Biochemist: The target is a putative pre-16S rRNA nuclease from Bacillota, possibly just one domain of it, and the design is a 71-residue minibinder.

Target sequence: MQRIMSLDIGDKRIGIAVSDPLGITAQGLQTYTRTGDLDKDTQYIVELADKFRPVKLLFGMPRNMDGSYGFQSEKVRAFAEAVLKKWNGEHDYYDERLTTVAAERVLNQAELSWKKQRKVIDKVAASVILQDYLENVRNKEKSGGK

Starting binder: SLREFAKHVFEILLRFGVENGLLEEGSFDEKKDEASRIIESVSDEEAFQLIVRGLVGAKRAYRERLARRAQ

Backbone model:
């Protein structure tokens, strides 16, 4: 069964989660600290994803409150496109609008209070992206049929 | 610990719920105590999943509330 690996791409760190073999739950995998070398960082991501083949890459795309793509989403897209130059498998983008803002507010408050848990918070963020995606897929299958 | 972190996250989630009309203010303490009991009864891996599920649930409830306001 195809696995899904989500990436929450930040300036310094990338949160990574992977679906369980049954595609029901998102499991936090790791937090990767970017080296700043685009080739090295993108190669690491591709090599990590290859361990879970067959696998789809899922890029979380942040949005502003008004639904526009801001500077952060441009940076995320640039990194994703660099990964995709090396990635010959499936991929998708997960569009995060207003509802992600609610989860981000909660995680930001938690981070301010619990800075020591930063690696956990990054994995949680990636897992939230993936878990929401998995539940949307399940809901479409139930409501629309295939 | 991950369980202490989980309790903290759920307290914040419950406050977010009250502030956004998703949860009655009067039920806050009861819901907080219930979440604490559940979190203490599970493994660290299960607590991680509770955090993820709680955040996804809050995200979806907020999305649904915004959709109704747009109508």
């Amino acid at each position: 069964m195809q696995r899904i690996m989500s990436l929450d791409i930040g300036d310094k760190r990338i949160g990574i989660a992977v679906s369980d073999p049954l595609g029901i739950t998102a499991q936090g995998l790791q937090t990767y600290t970017r080296t700043g070398d685009l080739d090295k960082d993108t190669q690491y991501i591709v090599e990590l994803a290859d361990k879970f083949r067959p696998v789809k890459l899922l890029f979380g795309m942040p949005r502003n409150m008004d639904g526009s793509y801001g500077f952060q989403s441009e940076k995320v897209r640039a990194f994703a496109e660099a990964v995709l130059k090396k990635w010959n498998g499936e991929h998708d983008y997960y569009d995060e609008r207003l509802t992600t803002v609610a989860a981000e507010r909660v995680l930001n408050q938690a981070e301010l209070s619990w800075k020591k848990q930063r690696k956990v918070i990054d994995k949680v963020a990636a897992s939230v992206i993936l878990q929401d995606y998995l539940e949307n897929v399940r809901n479409k299958e139930k409501s629309g049929g295939k | 610990s991950l369980r202490e972190f989980a309790k903290h996250v759920f307290e914040i989630l419950l406050r977010f719920g009250v502030e956004n009309g998703l949860l009655e203010e009067g039920s806050f303490d009861e819901k907080k105590d219930e979440a604490s009991r559940i979190i203490e009864s599970v493994s660290d891996e299960e607590a991680f999943q509770l955090i993820v599920r709680g955040l996804v649930g809050a995200k979806r409830a907020y999305r649904e509330r915004l959709a109704r306001r747009a109508q």

Where is the site?

Structural biologist: Mainly on the target's helices between Val101 and Asn139, with nearby loops and a strand around Ala26. The binder faces it with helices 1 and 3. All structures and binding effects here are computed, not measured. Each candidate is compared with the parent, the best design so far.

Biochemist: Tell me plainly whether I51W is predicted to help or harm binding.

Structural biologist: It harms it greatly. Ile51, on binder helix 3, packs against target Val124, whereas the tryptophan candidate has no reliable pose. The large ring probably does not fit there.

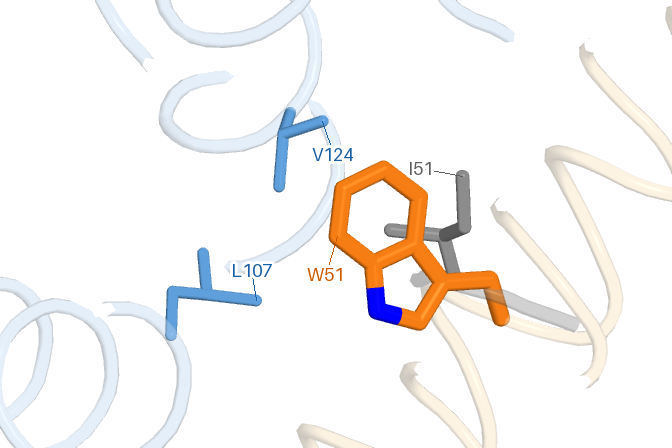
I51W near target Leu107 and Val124, with the old side chain gray, the new one orange and target residues blue. Here and below, any dashes link polar atoms that lie close in one sampled model; the text follows the consensus of the predictions, so the two can differ.

Biochemist: Should I prioritize E4D with I51K?

Structural biologist: No, predicted binding falls sharply, with no convincing complex. Glu4, on binder helix 1, only grazes target Trp114. I suspect the charged lysine beside target Val124 more, but the substitutions are not separated.

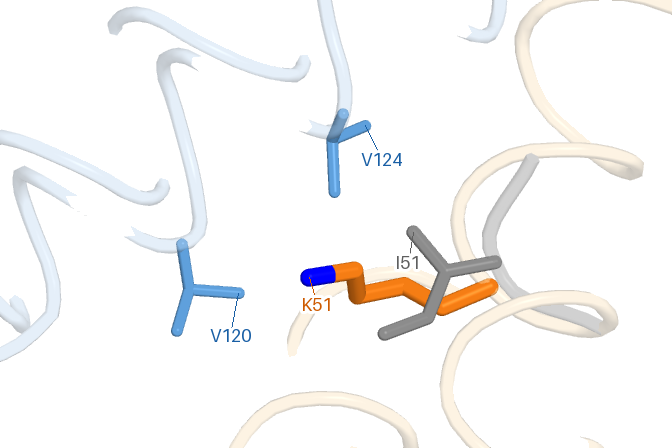
I51K overlaid on the parent's pose, near target Val120 and Val124.

Biochemist: Does the modelled binder bind better with L13A and V56A?

Structural biologist: No, far worse, and its placement becomes uncertain. Leu13 on helix 1 meets target Val106, while Val56 on helix 3 meets target Val128, Gln131 and Asp132. Two alanines presumably leave too little side chain to pack.

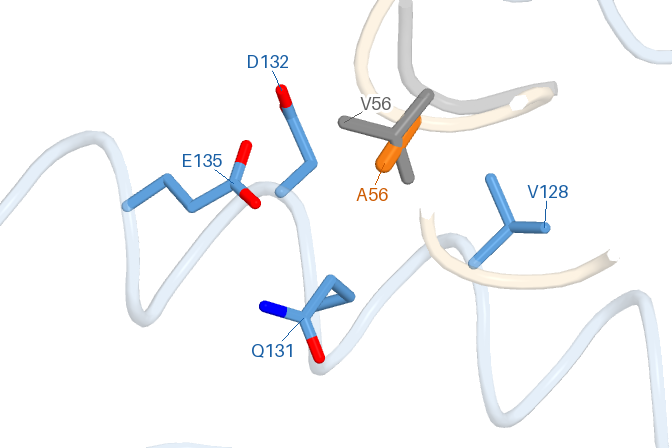
V56A near target Val128, Gln131 and Asp132.

Biochemist: Do L13M and Q49Y improve the predicted affinity?

Structural biologist: No, it drops. Methionine keeps the contact with target Val106. On helix 3, tyrosine trades Gln49's hydrogen bond to the target's Ala26 backbone for packing against target Thr25. Either substitution could be responsible.

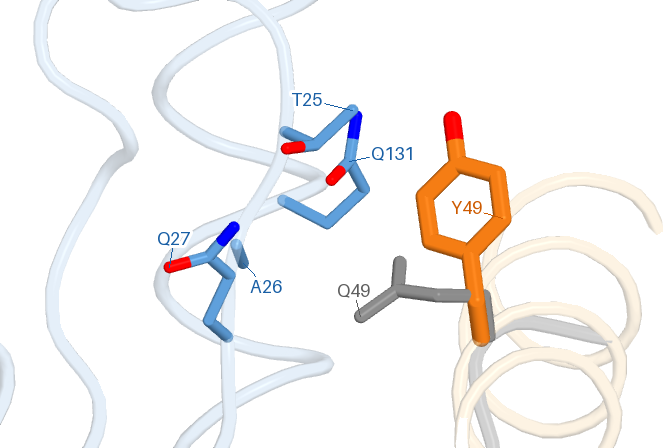
Q49Y near target Thr25 and Ala26.

Biochemist: Is V56K expected to help or harm?

Structural biologist: It harms badly, leaving no dependable pose. Target Asp132 might seem a partner for lysine, but the binder's valine also packs on target Val128 and Gln131. A long, charged side chain seems unsuited to that space.

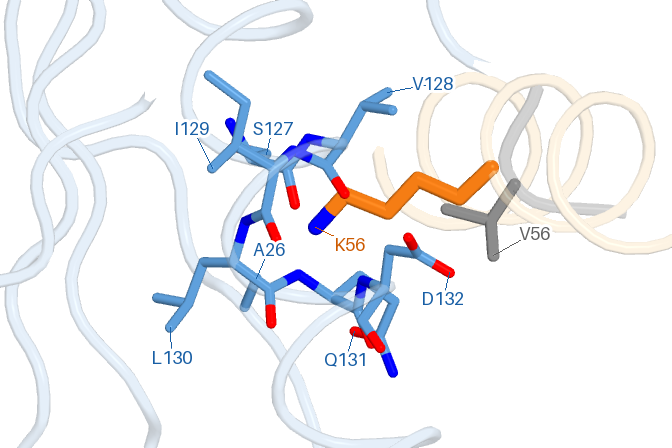
V56K overlaid on the parent's pose, near target Val128, Gln131 and Asp132.

Biochemist: Would you prioritize I12L with L13I?

Structural biologist: Yes, predicted binding rises, and this becomes the parent. Both helix 1 positions keep their target partners: Val106, Gln109 and Ala110 for position 12, and Val106 for 13. Binder Arg63 gains a salt bridge to target Glu96, while binder Phe16 loses target Val106. The isomers may fit better, though the contacts don't show why.

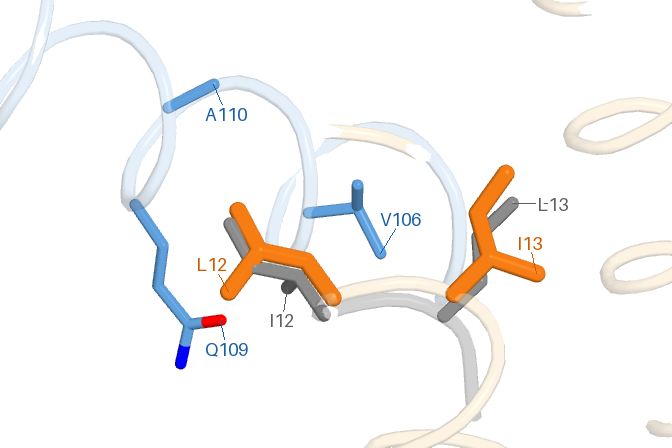
I12L and L13I near target Val106, Gln109 and Ala110.

Biochemist: Is binding predicted to be better with Q49T?

Structural biologist: No, about the same, so Gln49 stays. Threonine gives up the hydrogen bond to the target's Ala26 backbone and finds no lasting contact, and binder Arg63 loses its salt bridge to target Asp132. Neither link appears essential.

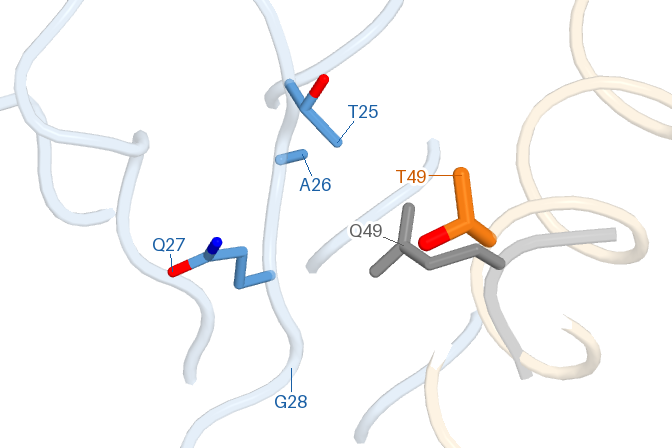
Q49T near target Ala26 and Gln27.

Biochemist: Does computed affinity improve with K59H and R60K, on helix 3?

Structural biologist: No, it holds steady, and the parent stays. Histidine exchanges Lys59's salt bridge to target Asp132 for a hydrogen bond to the target's Thr99 backbone. Lys60 keeps Arg60's bridge to target Glu135 but drops its links to target Asp132 and Asn136. Binder Arg63 loses both bridges too. The new bond may offset those losses, or they may matter little.

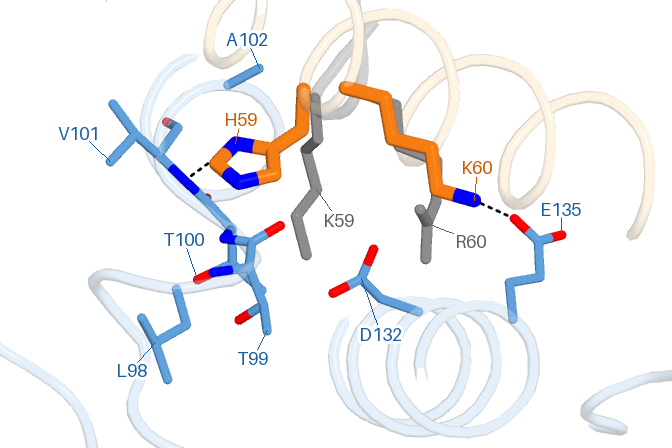
K59H and R60K near target Thr99, Asp132 and Glu135.

Biochemist: Plainly, does R63Q help or harm in the predictions?

Structural biologist: Neither, really, so it is not kept. Arg63, further along helix 3, bridges to target Glu96 and Asp132 and packs on target Thr99. Glutamine holds none of these, suggesting that they contribute little.

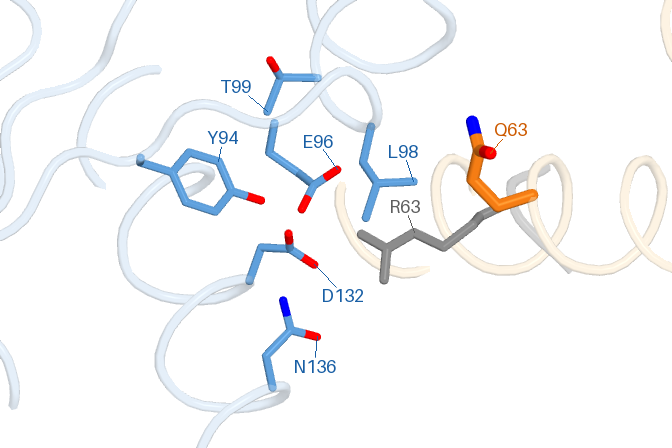
R63Q near target Glu96, Thr99 and Asp132.

Biochemist: Should F5M with V52I be a priority?

Structural biologist: No, expected binding falls steeply. On helix 1, methionine keeps Phe5's contacts with target Trp114, Val120 and Ile121 but loses Ala110 and Gln117. On helix 3, isoleucine keeps Val52's contacts with target Ser127 and Gln131 but loses Val128. Both remain hydrophobic, so shape probably matters at one or both positions.

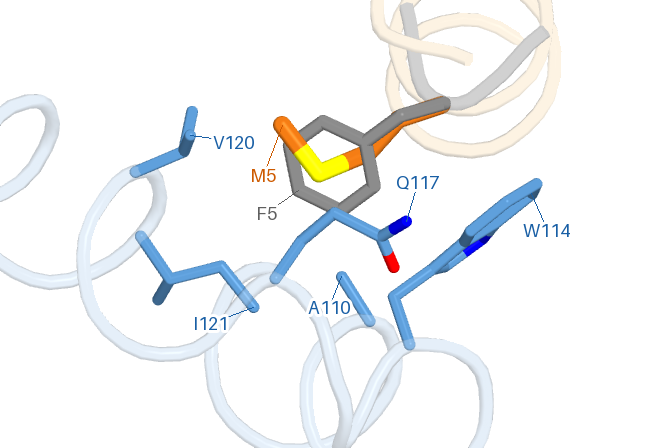
F5M near target Trp114, Val120 and Ile121.

Biochemist: Does the model bind better with L12M and I51K?

Structural biologist: No, much worse, with no trustworthy pose. Leu12's packing around target Val106 could be disturbed, but both candidates containing Lys51 fare poorly. That points to the charge beside target Val124, without isolating it.

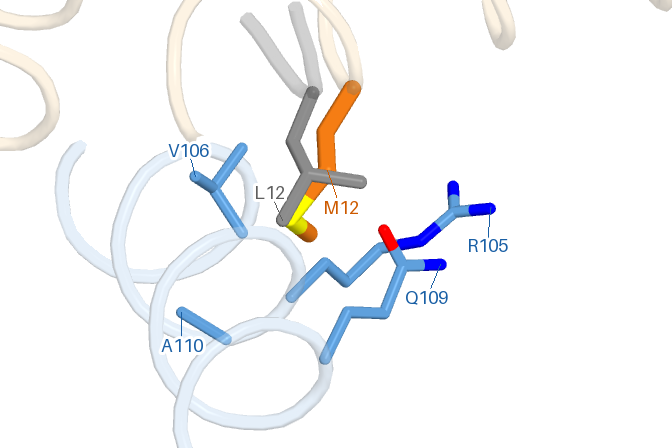
L12M overlaid on the parent's pose, near target Val106, Gln109 and Ala110.

Biochemist: Do I13L and F16L raise the predicted affinity?

Structural biologist: No, they lower it. On helix 1, position 13 still meets target Val106, and position 16 still meets target Ala102 and Arg105. Elsewhere, binder Phe5 loses target Gln117 and binder Phe48 loses target Val120, hinting at a shifted fit that the local contacts don't explain.

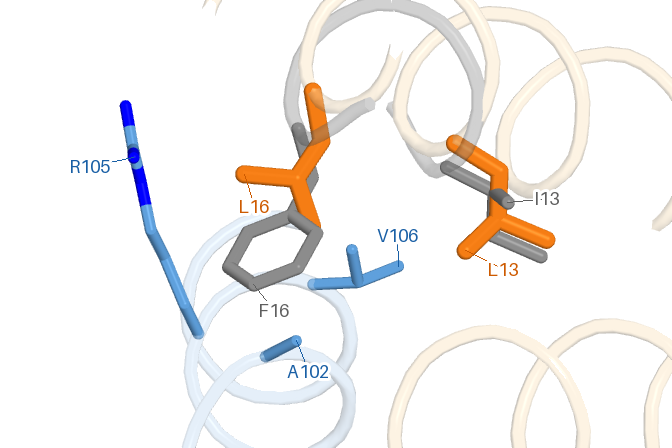
I13L and F16L near target Ala102, Arg105 and Val106.

Biochemist: Is F16L with K59Q predicted to help or harm?

Structural biologist: Neither, and the parent is unchanged. Leu16 keeps target Ala102 but loses Arg105. Gln59 packs on target Thr100 and Ala103 without lysine's bridge to Asp132. Leucine thus looks tolerable at 16, which casts suspicion on I13L in the previous candidate, unless glutamine compensates here.

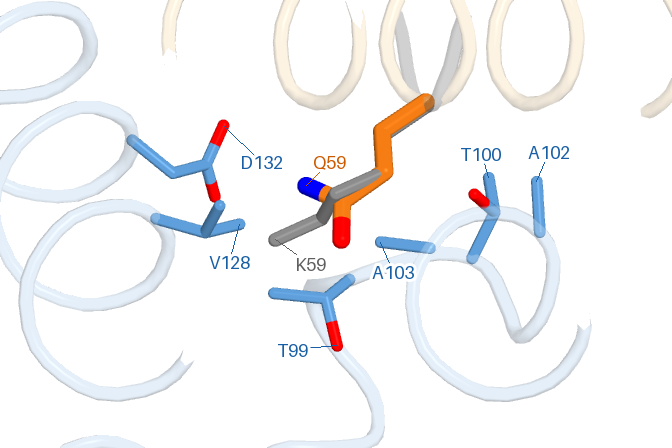
K59Q near target Thr100, Ala103 and Asp132.

Biochemist: Should I put F48D forward?

Structural biologist: No, computed binding falls heavily. Phe48, on helix 3, lies across target Gly28, Val120, Lys123, Val124 and Ser127, whereas aspartate just brushes Val120. A small charged group apparently cannot replace the ring on this largely nonpolar surface, even near a lysine.

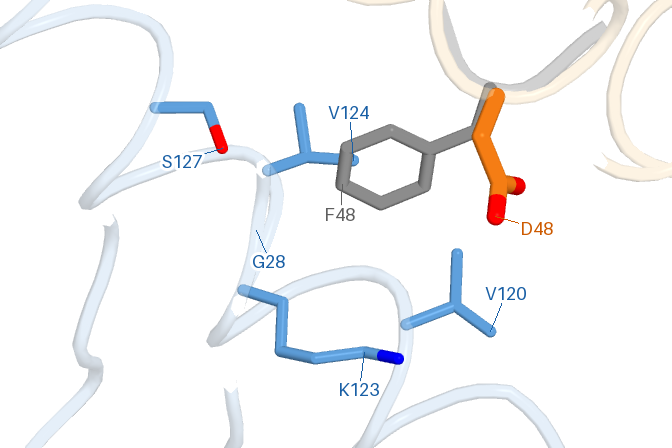
F48D near target Val120, Lys123 and Val124.

Biochemist: Is modelled binding better with L2M and H8F, on helix 1?

Structural biologist: Yes, better, and this is the new parent. Position 2 hardly reaches target Val120 either way. Phe8 packs on target Ala110, Ser113 and Trp114, as histidine does, and neighbouring contacts shift. A more hydrophobic ring plausibly suits that patch, though methionine may share the credit.

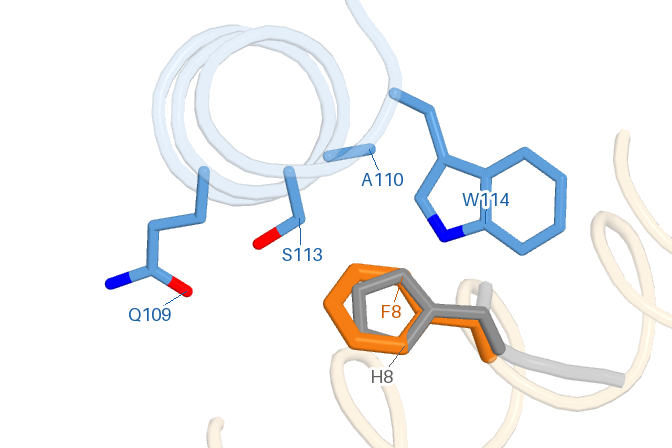
H8F near target Ala110, Ser113 and Trp114.

Biochemist: Does expected affinity improve with F8V and R60E?

Structural biologist: No, it drops sharply, and no clear pose remains. Valine removes the ring beside target Trp114, while glutamate puts a negative charge where arginine pairs with target Asp132 and Glu135. Lost packing, repulsion or both could explain it.

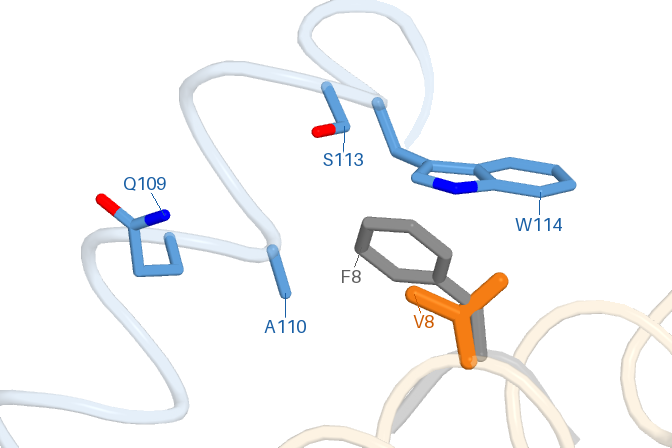
F8V near target Ala110, Ser113 and Trp114.

Biochemist: Do L12F and F48M help or harm the modelled binding?

Structural biologist: They harm it severely, leaving the pose unresolved. Phenylalanine may crowd target Gln109 and Ala110, where Leu12 sits, and methionine may cover the surface around target Val124 less well than Phe48. I cannot divide the blame.

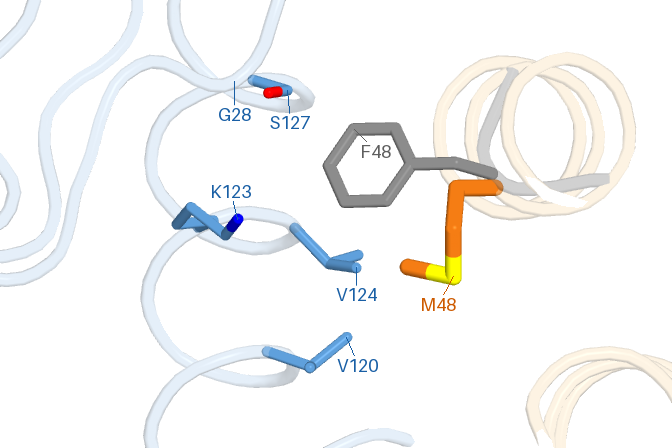
F48M overlaid on the parent's pose, near target Lys123, Val124 and Ser127.

Biochemist: Would you prioritize F5Y with F16S?

Structural biologist: No, predicted binding falls a long way, with no credible complex. Tyrosine adds a hydroxyl where Phe5 packs among target Trp114, Val120 and Ile121, and serine removes Phe16's packing on target Ala102 and Val106. Polarity may be costly at either spot.

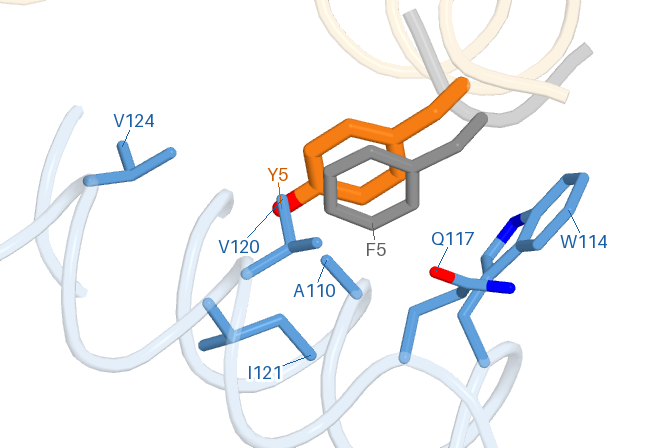
F5Y near target Trp114, Val120 and Ile121.

Biochemist: Is the binder predicted to bind better with K59N?

Structural biologist: Yes, better, and the substitution is kept. Asparagine gives up lysine's salt bridge to target Asp132 and hydrogen-bonds to the backbone of target Thr99, Val101, Ala102 and Ala103. Binder Leu55 also gains packing on target Ala103. The short amide seems to match the backbone where the target's loop enters a helix. Histidine bonds only to Thr99 there and glutamine only packs, and neither of their candidates improves.

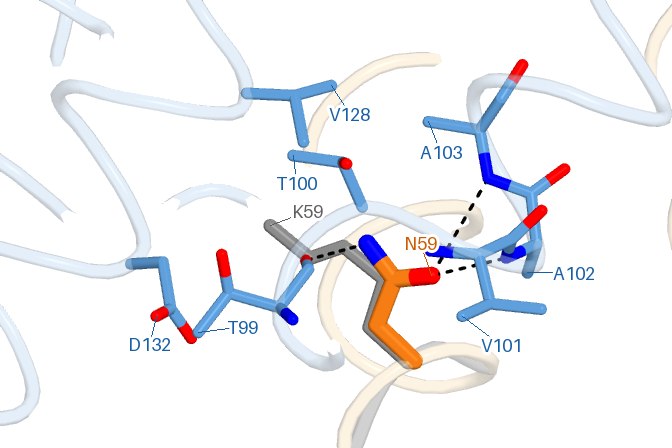
K59N near target Thr99, Val101, Ala102 and Ala103.

Biochemist: Which design is best overall?

Structural biologist: That last one, carrying L2M, H8F, I12L, L13I and K59N. It is predicted to bind far better than the starting binder, and its modelled interface is confident.

Final sequence: SMREFAKFVFELILRFGVENGLLEEGSFDEKKDEASRIIESVSDEEAFQLIVRGLVGANRAYRERLARRAQ

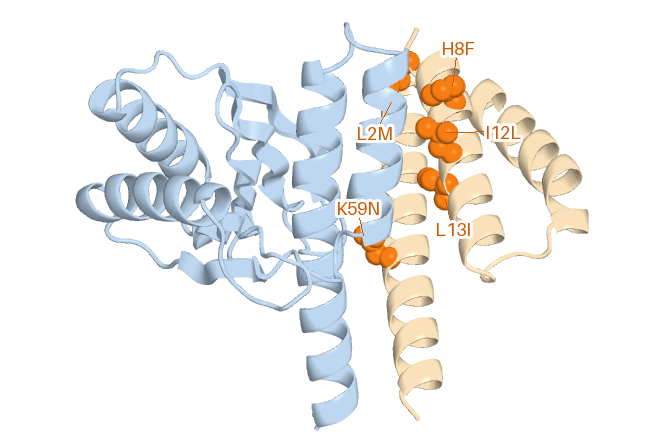
The final complex, with the target pale blue, the binder pale orange and side chains that differ from the start as orange spheres.

Biochemist: So what does this target want from a binder?

Structural biologist: The predictions favor closely fitted hydrophobic packing from two helices. On binder helix 1, that means phenylalanines at 5 and 8 around target Trp114, Leu12 and Ile13 against target Val106, and phenylalanine or perhaps leucine at 16. Much of that evidence comes from paired substitutions. On helix 3, they favor the ring of Phe48 and compact aliphatic residues at 51, 52 and 56, facing target Val124 and Val128. Binder Leu55 packs there too but is untested.

Among polar positions, they favor Asn59 against the target's backbone, and probably a positive residue at 60 near target Glu135. Binder positions 49 and 63 look more forgiving. They disfavor charge in the packed surface, excess bulk at 51, shrinking several packing residues at once and, tentatively, an acid at 60.